# Nanobody substitutions against peptide-methionine (R)-S-oxide reductase

The site on peptide-methionine (R)-S-oxide reductase posed a mixed chemical problem. A short helix and neighboring loops set acidic and basic side chains among exposed aromatic rings, so a binder had to cover greasy surfaces while finding partners for the polar groups it buried. All structures and binding effects here were predicted by computation, and none was measured.

Target sequence: MKKSQFLLLFVSILSLAACAQESKQQENNYRFQKSEAEWKEQLSPLEYEVMRNEGTEKAFSGKYVNWNKEGVFICKACQNPLFDSETKFKSGTGWPSFYDVFNKGNVLLKEDQKYGWNRIEVECANCGSHLGHVFDDGPAPTGKRYCINSVALDFEEKK

Starting nanobody (VHH): EVQLVESGGGLVQPGGSLRLSCTTSTSLFSIISVGWYRQAPGKQRELVASIINGRYTNYADSMKGRFTISRDNARNTVFLEMNNLTTEDTAVYYCNADVPQRNTGYQAYWGQGTQVTVSS

This is the structural model for those sequences.
């Protein structure tokens, strides 16, 4: 009977909704939200792989590795300001590096144990997109190195 | 330390094909990404193709359809199959691996390169 099959699907949908509600509740800490299908339409395949699937672009492949213009690096996905160019430095790693964030509330720091190590992931606080990692081998004044994927960034040049 | 050894370069006529190989001294499962770069005389090194996150293949726009990157995990080997070569493909081709590091992020390792020369 179609109604009985619909009822079973409805119960399954409620179970999925509970799991999706839990995931949405974790993601609802973000001010800027889209479905993953909507993100796939907005972002290029590489941007999606890095920003939504926690990928890392190849070393030395990114637009901003040797970028030296003055301005603000913003989130590619939601335009949240992330890093001031004044904090950018040459790390020799093949990825853009910053010793401080634009505002502390604009990023989220999360533990990442992907390789069995305690590394610290950096996310955009506004949309939850993966940006990169932060390490303690950076220069003064902070001693921090925010190692960020170029494809996760856009740039607003200072006048 | 990770070592990368390229092979398969050589002289080829325009329209021809070559297959480059890169053998790594560590498991391909222990690296985040592998790829091929090239550097023509007087030009900057440029990305040709890569496999990132162990699965996502990425190609420079000018290489799409002509070049194919692949890997053999059992042999710790990455391949670049190059078809329909032109004189503009003449360069030294470098294998590269980005390897996770515990406290410092990722370390890029480079091979010594293999020469590809396309001439009639």
């Amino acid at each position: 009977m179609k109604k009985s099959q619909f009822l079973l699907l409805f119960v399954s949908i409620l179970s999925l909704a509970a799991c999706a509600q839990e995931s949405k509740q974790q993601e609802n800490n973000y001010r800027f939200q889209k479905s993953e299908a909507e993100w796939k339409e907005q972002l290029s395949p590489l941007e999606y792989e890095v920003m939504r699937n926690e990928g890392t672009e190849k070393a030395f492949s990114g637009k901003y590795v040797n970028w030296n213009k003055e301005g603000v690096f913003i989130c590619k996905a939601c335009q949240n300001p992330l890093f001031d160019s004044e904090t950018k430095f040459k790390s020799g790693t093949g990825w853009p590096s910053f010793y401080d964030v634009f505002n502390k509330g604009n990023v989220l720091l999360k533990e990442d144990q992907k390789y069995g190590w305690n590394r610290i992931e950096v996310e955009c606080a506004n949309c939850g997109s993966h940006l990169g990692h932060v390490f303690d081998d950076g220069p003064a004044p902070t001693g921090k190195r925010y190692c960020i994927n170029s494809v996760a960034l856009d740039f607003e040049e200072k006048k | 330390e990770v070592q990368l050894v390229e092979s398969g370069g050589g002289l080829v006529q325009p329209g021809g094909s070559l297959r480059l190989s890169c053998t790594t001294s560590t498991s391909l499962f222990s690296i985040i990404s592998v790829g091929w770069y090239r550097q023509a005389p007087g030009k900057q090194r440029e990305l040709v193709a890569s496999i990132i996150n162990g699965r996502y293949t990425n190609y420079a726009d000018s290489m799409k359809g002509r070049f194919t990157i692949s890997r053999d995990n059992a042999r710790n080997t990455v391949f670049l199959e190059m078809n329909n070569l032109t004189t503009e493909d003449t360069a030294v081709y470098y294998c590269n691996a980005d390897v996770p590091q515990r406290n410092t992020g990722y370390q890029a390792y480079w091979g010594q390169g293999t020469q590809v020369t396309v001439s009639s």

Numbering ran sequentially along each chain, rather than by an antibody scheme. In the starting model, the binder's CDR2 lay against the helix carrying target P45, L46 and E49. Binder Y37, S50, I52, N96 and D98 surrounded target K58, and CDR3 reached target W95, Y115, W117 and R145. Each mutant was built from and compared with the baseline, the best design up to that point. All substitutions were in the binder.

## N53->I

N53->I, in CDR2, was predicted to diminish binding. The asparagine had hydrogen-bonded to target E49 and rested against target G55. Isoleucine could not donate that bond and found no lasting partner, while binder I52 lost its packing on target E49 and K58. The position appeared to suit a polar group, and the baseline stood.

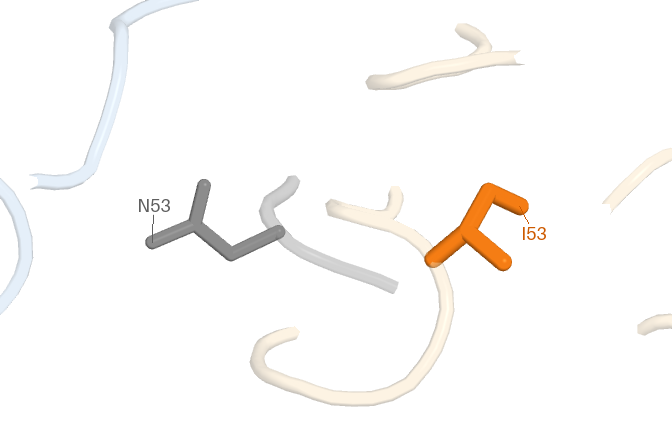
N53->I with the old binder laid onto the new pose, the old side chain gray and the new orange; target residues, blue in these close-ups, are too distant to be drawn here. Each close-up shows one of several predicted models, with close polar atoms joined by dashes; the text counts only contacts that most of the models share.

## N103->K and G105->K

The calculation strongly disfavored the CDR3 pair N103->K and G105->K. No reliable pose emerged. Both original residues had only grazed the target, N103 near F135 and D137, and G105 near R119, F135 and R145. Lysines may have brought too much bulk and positive charge toward those arginines.

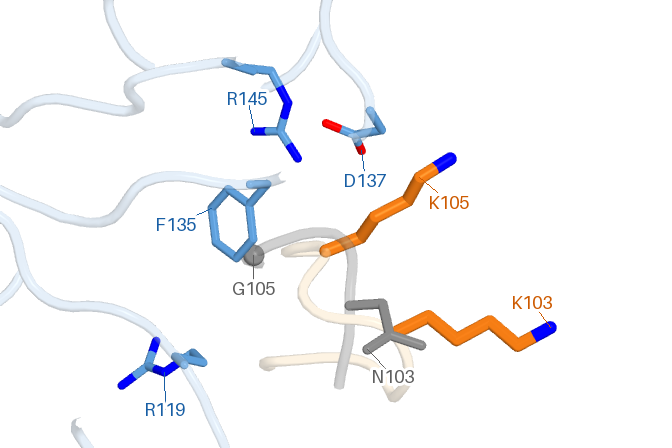
G105->K and N103->K with target R119, F135, D137 and R145.

## N53->M, R102->N, T104->N and G105->A

Combining N53->M, R102->N, T104->N and G105->A was expected to give a much weaker binder. The model could not place it with confidence. The substitutions removed the donor to target E49 and the long arginine lying on target W117, and altered the loop whose backbone bonded to target R145. No single cause could be separated.

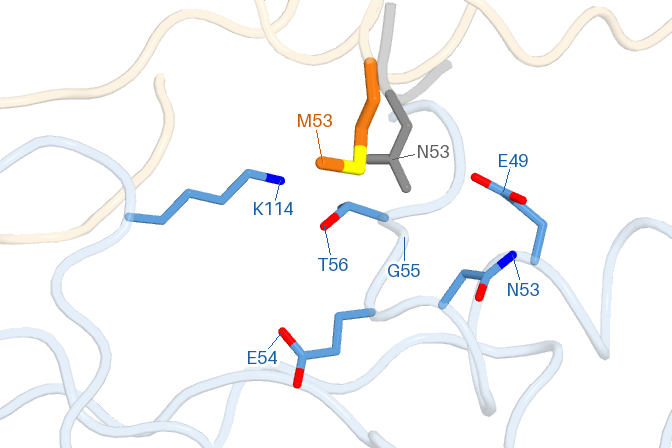
N53->M, laid onto the baseline pose, with target E49, N53, G55 and K114.

## I32->L

I32->L, in CDR1, was predicted to boost binding. Isoleucine had skimmed target T56, K114 and Y115, and leucine held no persistent contact. Elsewhere, binder L47 gained packing on target S61 and binder Y106 a hydrogen bond to target Y115, while binder I52 and N53 lost contacts with target E49. This trade did not clearly explain the result. The mutant became the baseline.

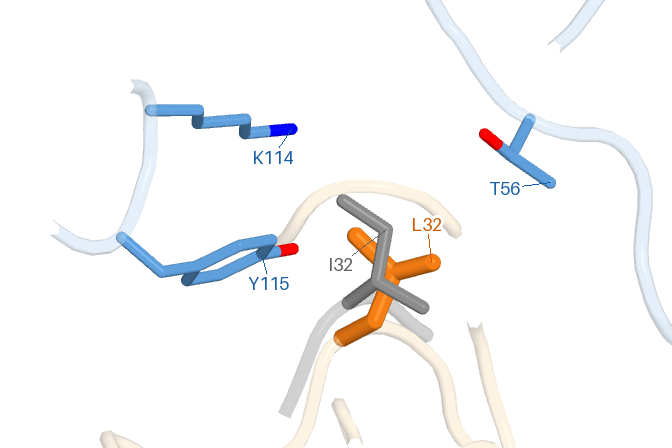
I32->L with target T56, K114 and Y115.

## L32->S and D98->I

Together, L32->S and D98->I were predicted to be very harmful. The pose became uncertain. L32 had no regular partner, but D98 in CDR3 had formed a salt bridge with target K58, bonded to the backbone of target A59 and packed against target A59 and W95. Losing that carboxylate was the likelier cause.

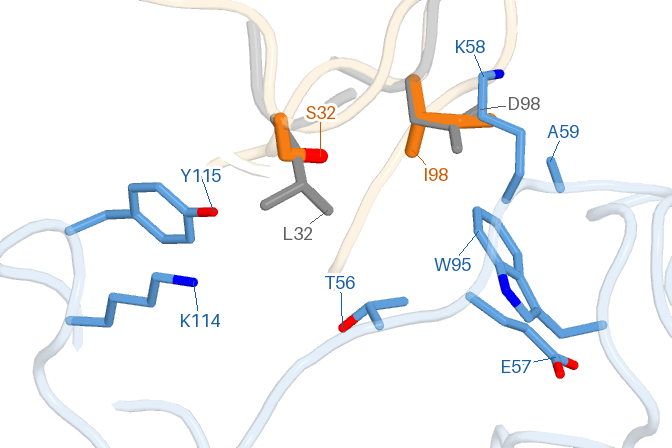
D98->I and L32->S, laid onto the baseline pose, with target K58, A59, W95 and Y115.

## R55->I and D98->Q

R55->I with D98->Q was heavily disfavored by the calculation. No dependable pose was found. Both substitutions removed salt bridges, from binder R55 in CDR2 to target E49 and from binder D98 to target K58. Glutamine remained polar, but was longer than aspartate and lacked its charge.

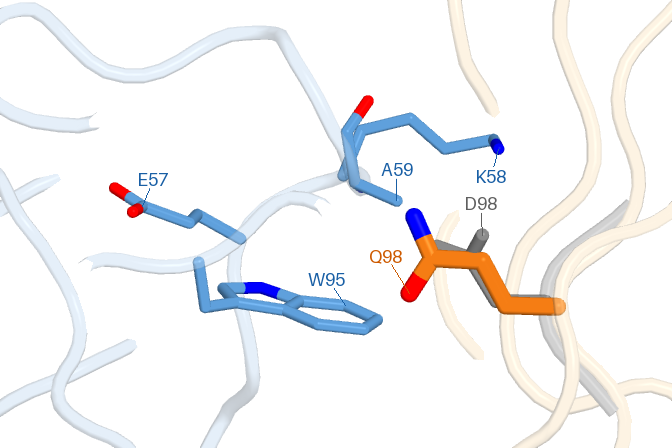
D98->Q, laid onto the baseline pose, with target E57, K58, A59 and W95.

## L32->P and R55->Q

L32->P and R55->Q were predicted to boost binding greatly. Proline packed against target Y115, where leucine had made no stable contact. Glutamine gave up the arginine's salt bridge to target E49 and its bond to the backbone of target N53. However, binder N53 now bonded to both, and binder S33 bonded to target K58.

The R55 salt bridge thus looked dispensable, pointing to D98 in the previous mutant's decline. Proline may also have stiffened CDR1, though neither substitution was tried alone. Both entered the baseline.

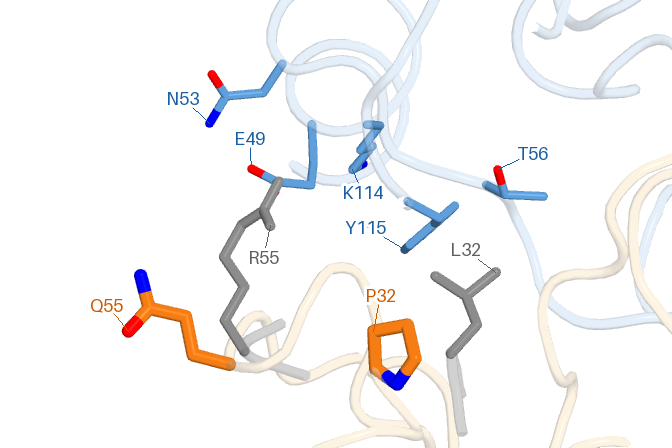
R55->Q and L32->P with target E49, N53, K114 and Y115.

## V34->I, I52->S, R102->F and G105->P

With V34->I, I52->S, R102->F and G105->P, the nanobody was expected to bind far more weakly. Its placement was unresolved. V34 had lain at the edge of target K58, I52 against that lysine, and R102 on target W117. The backbone of G105 had bonded to target R119. Serine offered less packing surface and proline restricted the backbone, so several explanations were plausible.

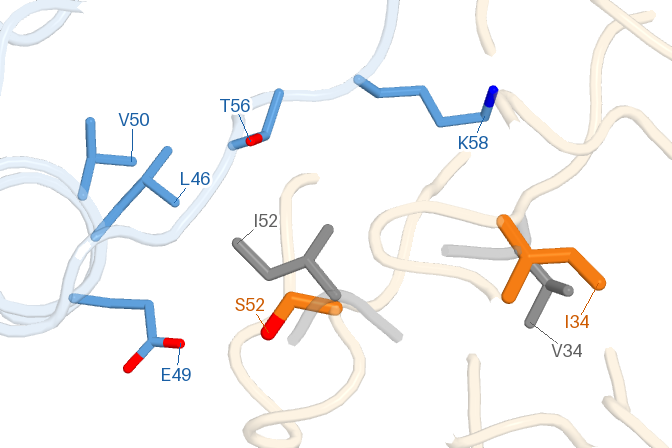
I52->S and V34->I with target L46, E49, V50 and K58.

## S50->F, A97->S, Y106->D and A108->P

S50->F, A97->S, Y106->D and A108->P were jointly predicted to diminish binding sharply. Phenylalanine packed on target L46 and K58, but binder S33 and I52 lost contacts with that lysine, suggesting crowding. Aspartate 106 kept contact with target W95 and gained a salt bridge to target R119, yet lost the tyrosine's contacts with target T56 and Y115. Binder positions 97 and 108 stayed peripheral.

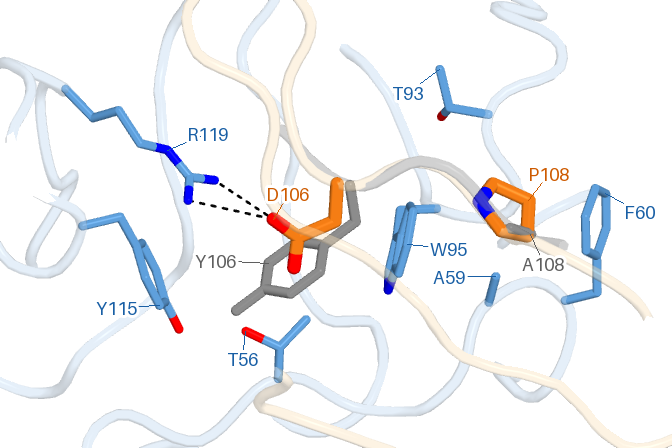
Y106->D and A108->P with target T56, F60, W95, Y115 and R119.

## P32->A, V34->P, S50->N and Y106->N

The calculation disfavored P32->A, V34->P, S50->N and Y106->N as a set. Alanine lost the proline's packing on target Y115, and position 34 remained marginal. Asparagine 50 still met target K58, but binder I52 no longer did. Asparagine 106 bonded to target R119 while abandoning target T56 and Y115. Again, a polar contact seemed a poor exchange for a ring.

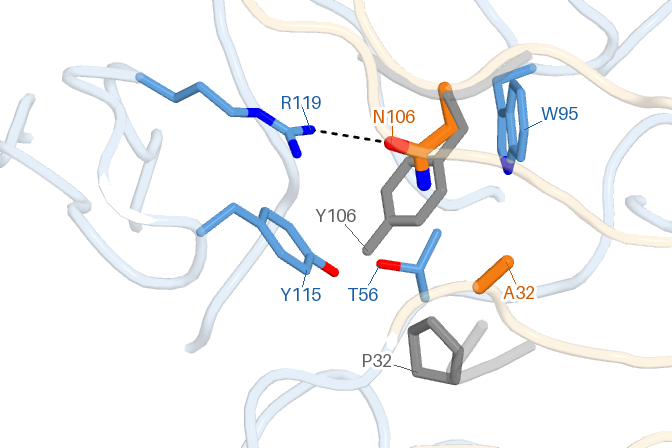
Y106->N and P32->A with target T56, W95, Y115 and R119.

## Y56->K and T104->Y

The mutant carrying Y56->K and T104->Y was expected to be a weaker binder. In CDR2, Y56 had covered target P45, L46 and E49 and bonded to the helix backbone. Lysine only packed on target E49, without a salt bridge. Tyrosine 104 kept the backbone bond to target R145 and added packing on target T93 and R145, so the uncovered helix was the more probable liability.

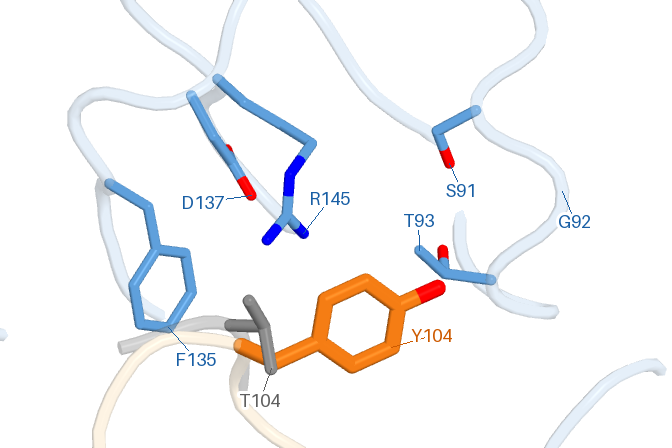
T104->Y with target T93, F135, D137 and R145.

## T104->S

T104->S alone was predicted to be harmless, with no clear benefit. The bond to target R145 came from the binder's backbone and survived removal of the methyl group. The baseline kept threonine.

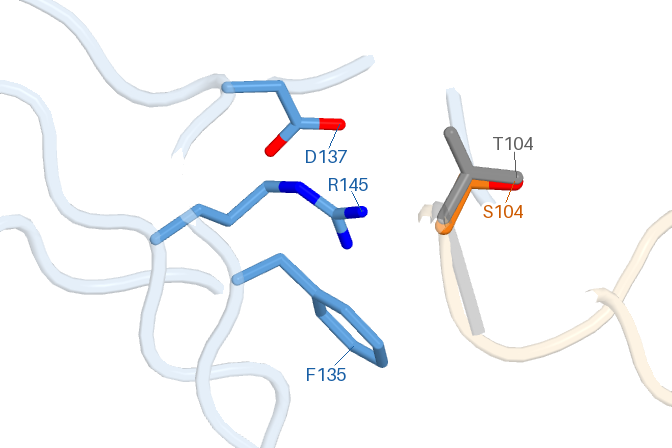
T104->S with target F135, D137 and R145.

## N96->F, D98->N, P100->A and G105->R

N96->F, D98->N, P100->A and G105->R in combination were predicted to be severely harmful. The model settled on no trustworthy pose. These CDR3 substitutions took a hydrogen-bond partner and a countercharge from target K58, trimmed the proline lying on target Y115 and W117, and introduced positive charge near target R119. Any could have contributed.

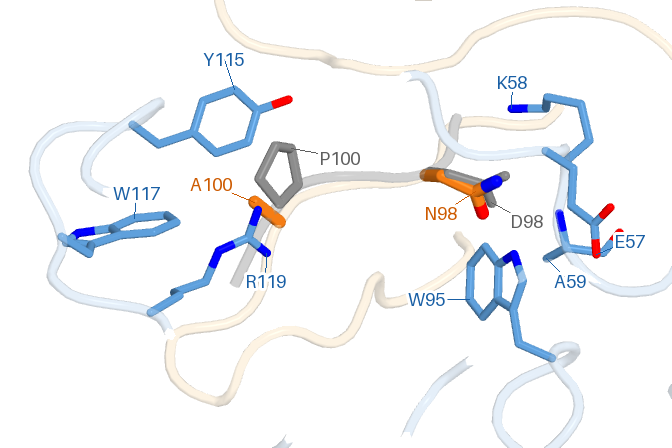
D98->N and P100->A, laid onto the baseline pose, with target K58, A59, W95, Y115 and W117.

## S50->G

S50->G, in CDR2, was strongly disfavored by the calculation. Serine had packed against target K58, which glycine hardly reached. Binder I52 also lost that lysine, binder N53 its bond to target K114, and binder Y56 its bond to the backbone of target P45. Since phenylalanine and asparagine here had also accompanied loss of the I52 contact, serine's size probably fitted the space.

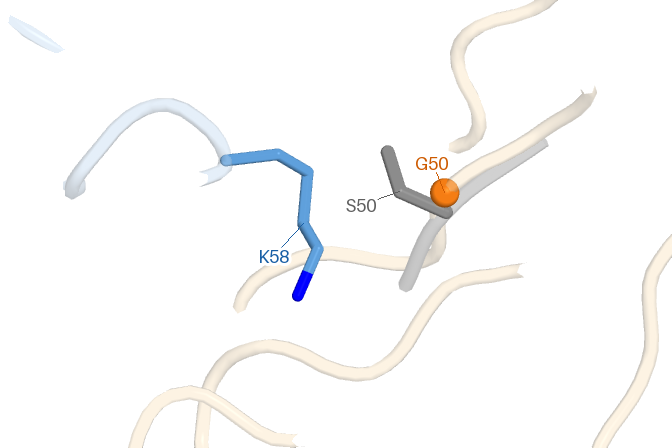
S50->G with target K58.

## I52->L and N53->L

A far weaker binder was expected from I52->L and N53->L. No convincing pose remained. Leucine 52 changed the branching of a side chain pressed against target K58. Leucine 53 could not reproduce the asparagine's bonds to target E49, K114 and the backbone of target N53, in keeping with the earlier hydrophobic replacements there.

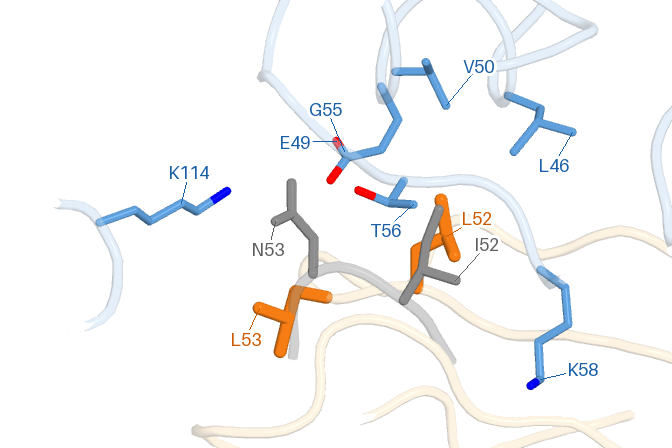
I52->L and N53->L with target E49, G55, K58 and K114.

## S33->D, Y56->F, T104->S and Y106->F

S33->D, Y56->F, T104->S and Y106->F were together predicted to be helpful. Both phenylalanines gave up the tyrosines' hydrogen bonds but kept their packing, F56 on target P45, L46 and E49, and F106 on target T56 and W95, now joined by Y115. The rings apparently mattered more than the hydroxyls.

Aspartate 33 in CDR1 kept only the backbone bond to target K58, and serine 104 kept its backbone bond to target R145. T104->S had been neutral alone, but credit among the others could not be assigned. All four were carried forward.

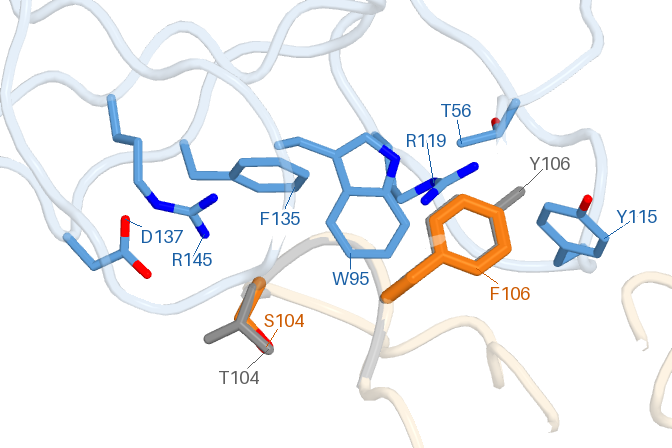
Y106->F and T104->S with target T56, W95, Y115 and R145.

## The resulting design

This mutant was the best overall, with a confidently modelled interface and much stronger predicted binding than the start. It carried I32->P (by way of leucine), S33->D, R55->Q, Y56->F, T104->S and Y106->F.

Final sequence: EVQLVESGGGLVQPGGSLRLSCTTSTSLFSIPDVGWYRQAPGKQRELVASIINGQFTNYADSMKGRFTISRDNARNTVFLEMNNLTTEDTAVYYCNADVPQRNSGFQAYWGQGTQVTVSS

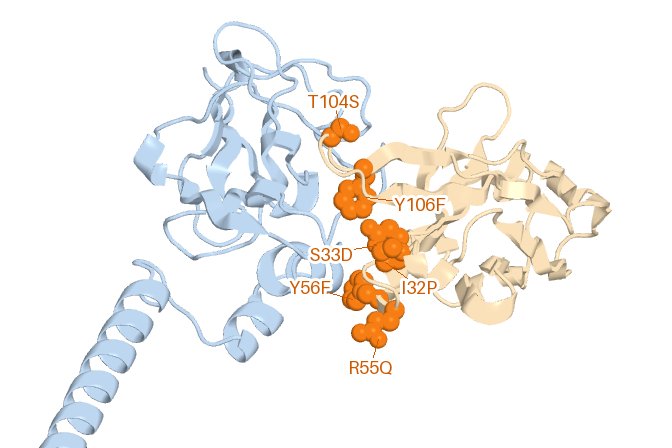
The whole final complex, with the target pale blue, the binder pale orange and side chains differing from the start as orange spheres.

## What the predictions favored

The predictions favored a close-fitting pocket around target K58, with binder D98 supplying negative charge, N96 a hydrogen bond, and the small S50 and branched I52 packing. They favored polar N53 facing target E49 and K114, and aromatic rings at binder 56, over the helix, and 106, among target T56, W95 and Y115. Binder P32 and P100 near target Y115, and R102 on target W117, belonged to the best design, though their individual roles were not isolated. Binder 104 accepted serine or threonine, and 55 did not need a charge.

The changes to avoid were resizing S50, making position 53 hydrophobic and replacing either ring with a polar or charged side chain. Every mutant that replaced D98 or G105 also lost a reliable pose, although always alongside other substitutions.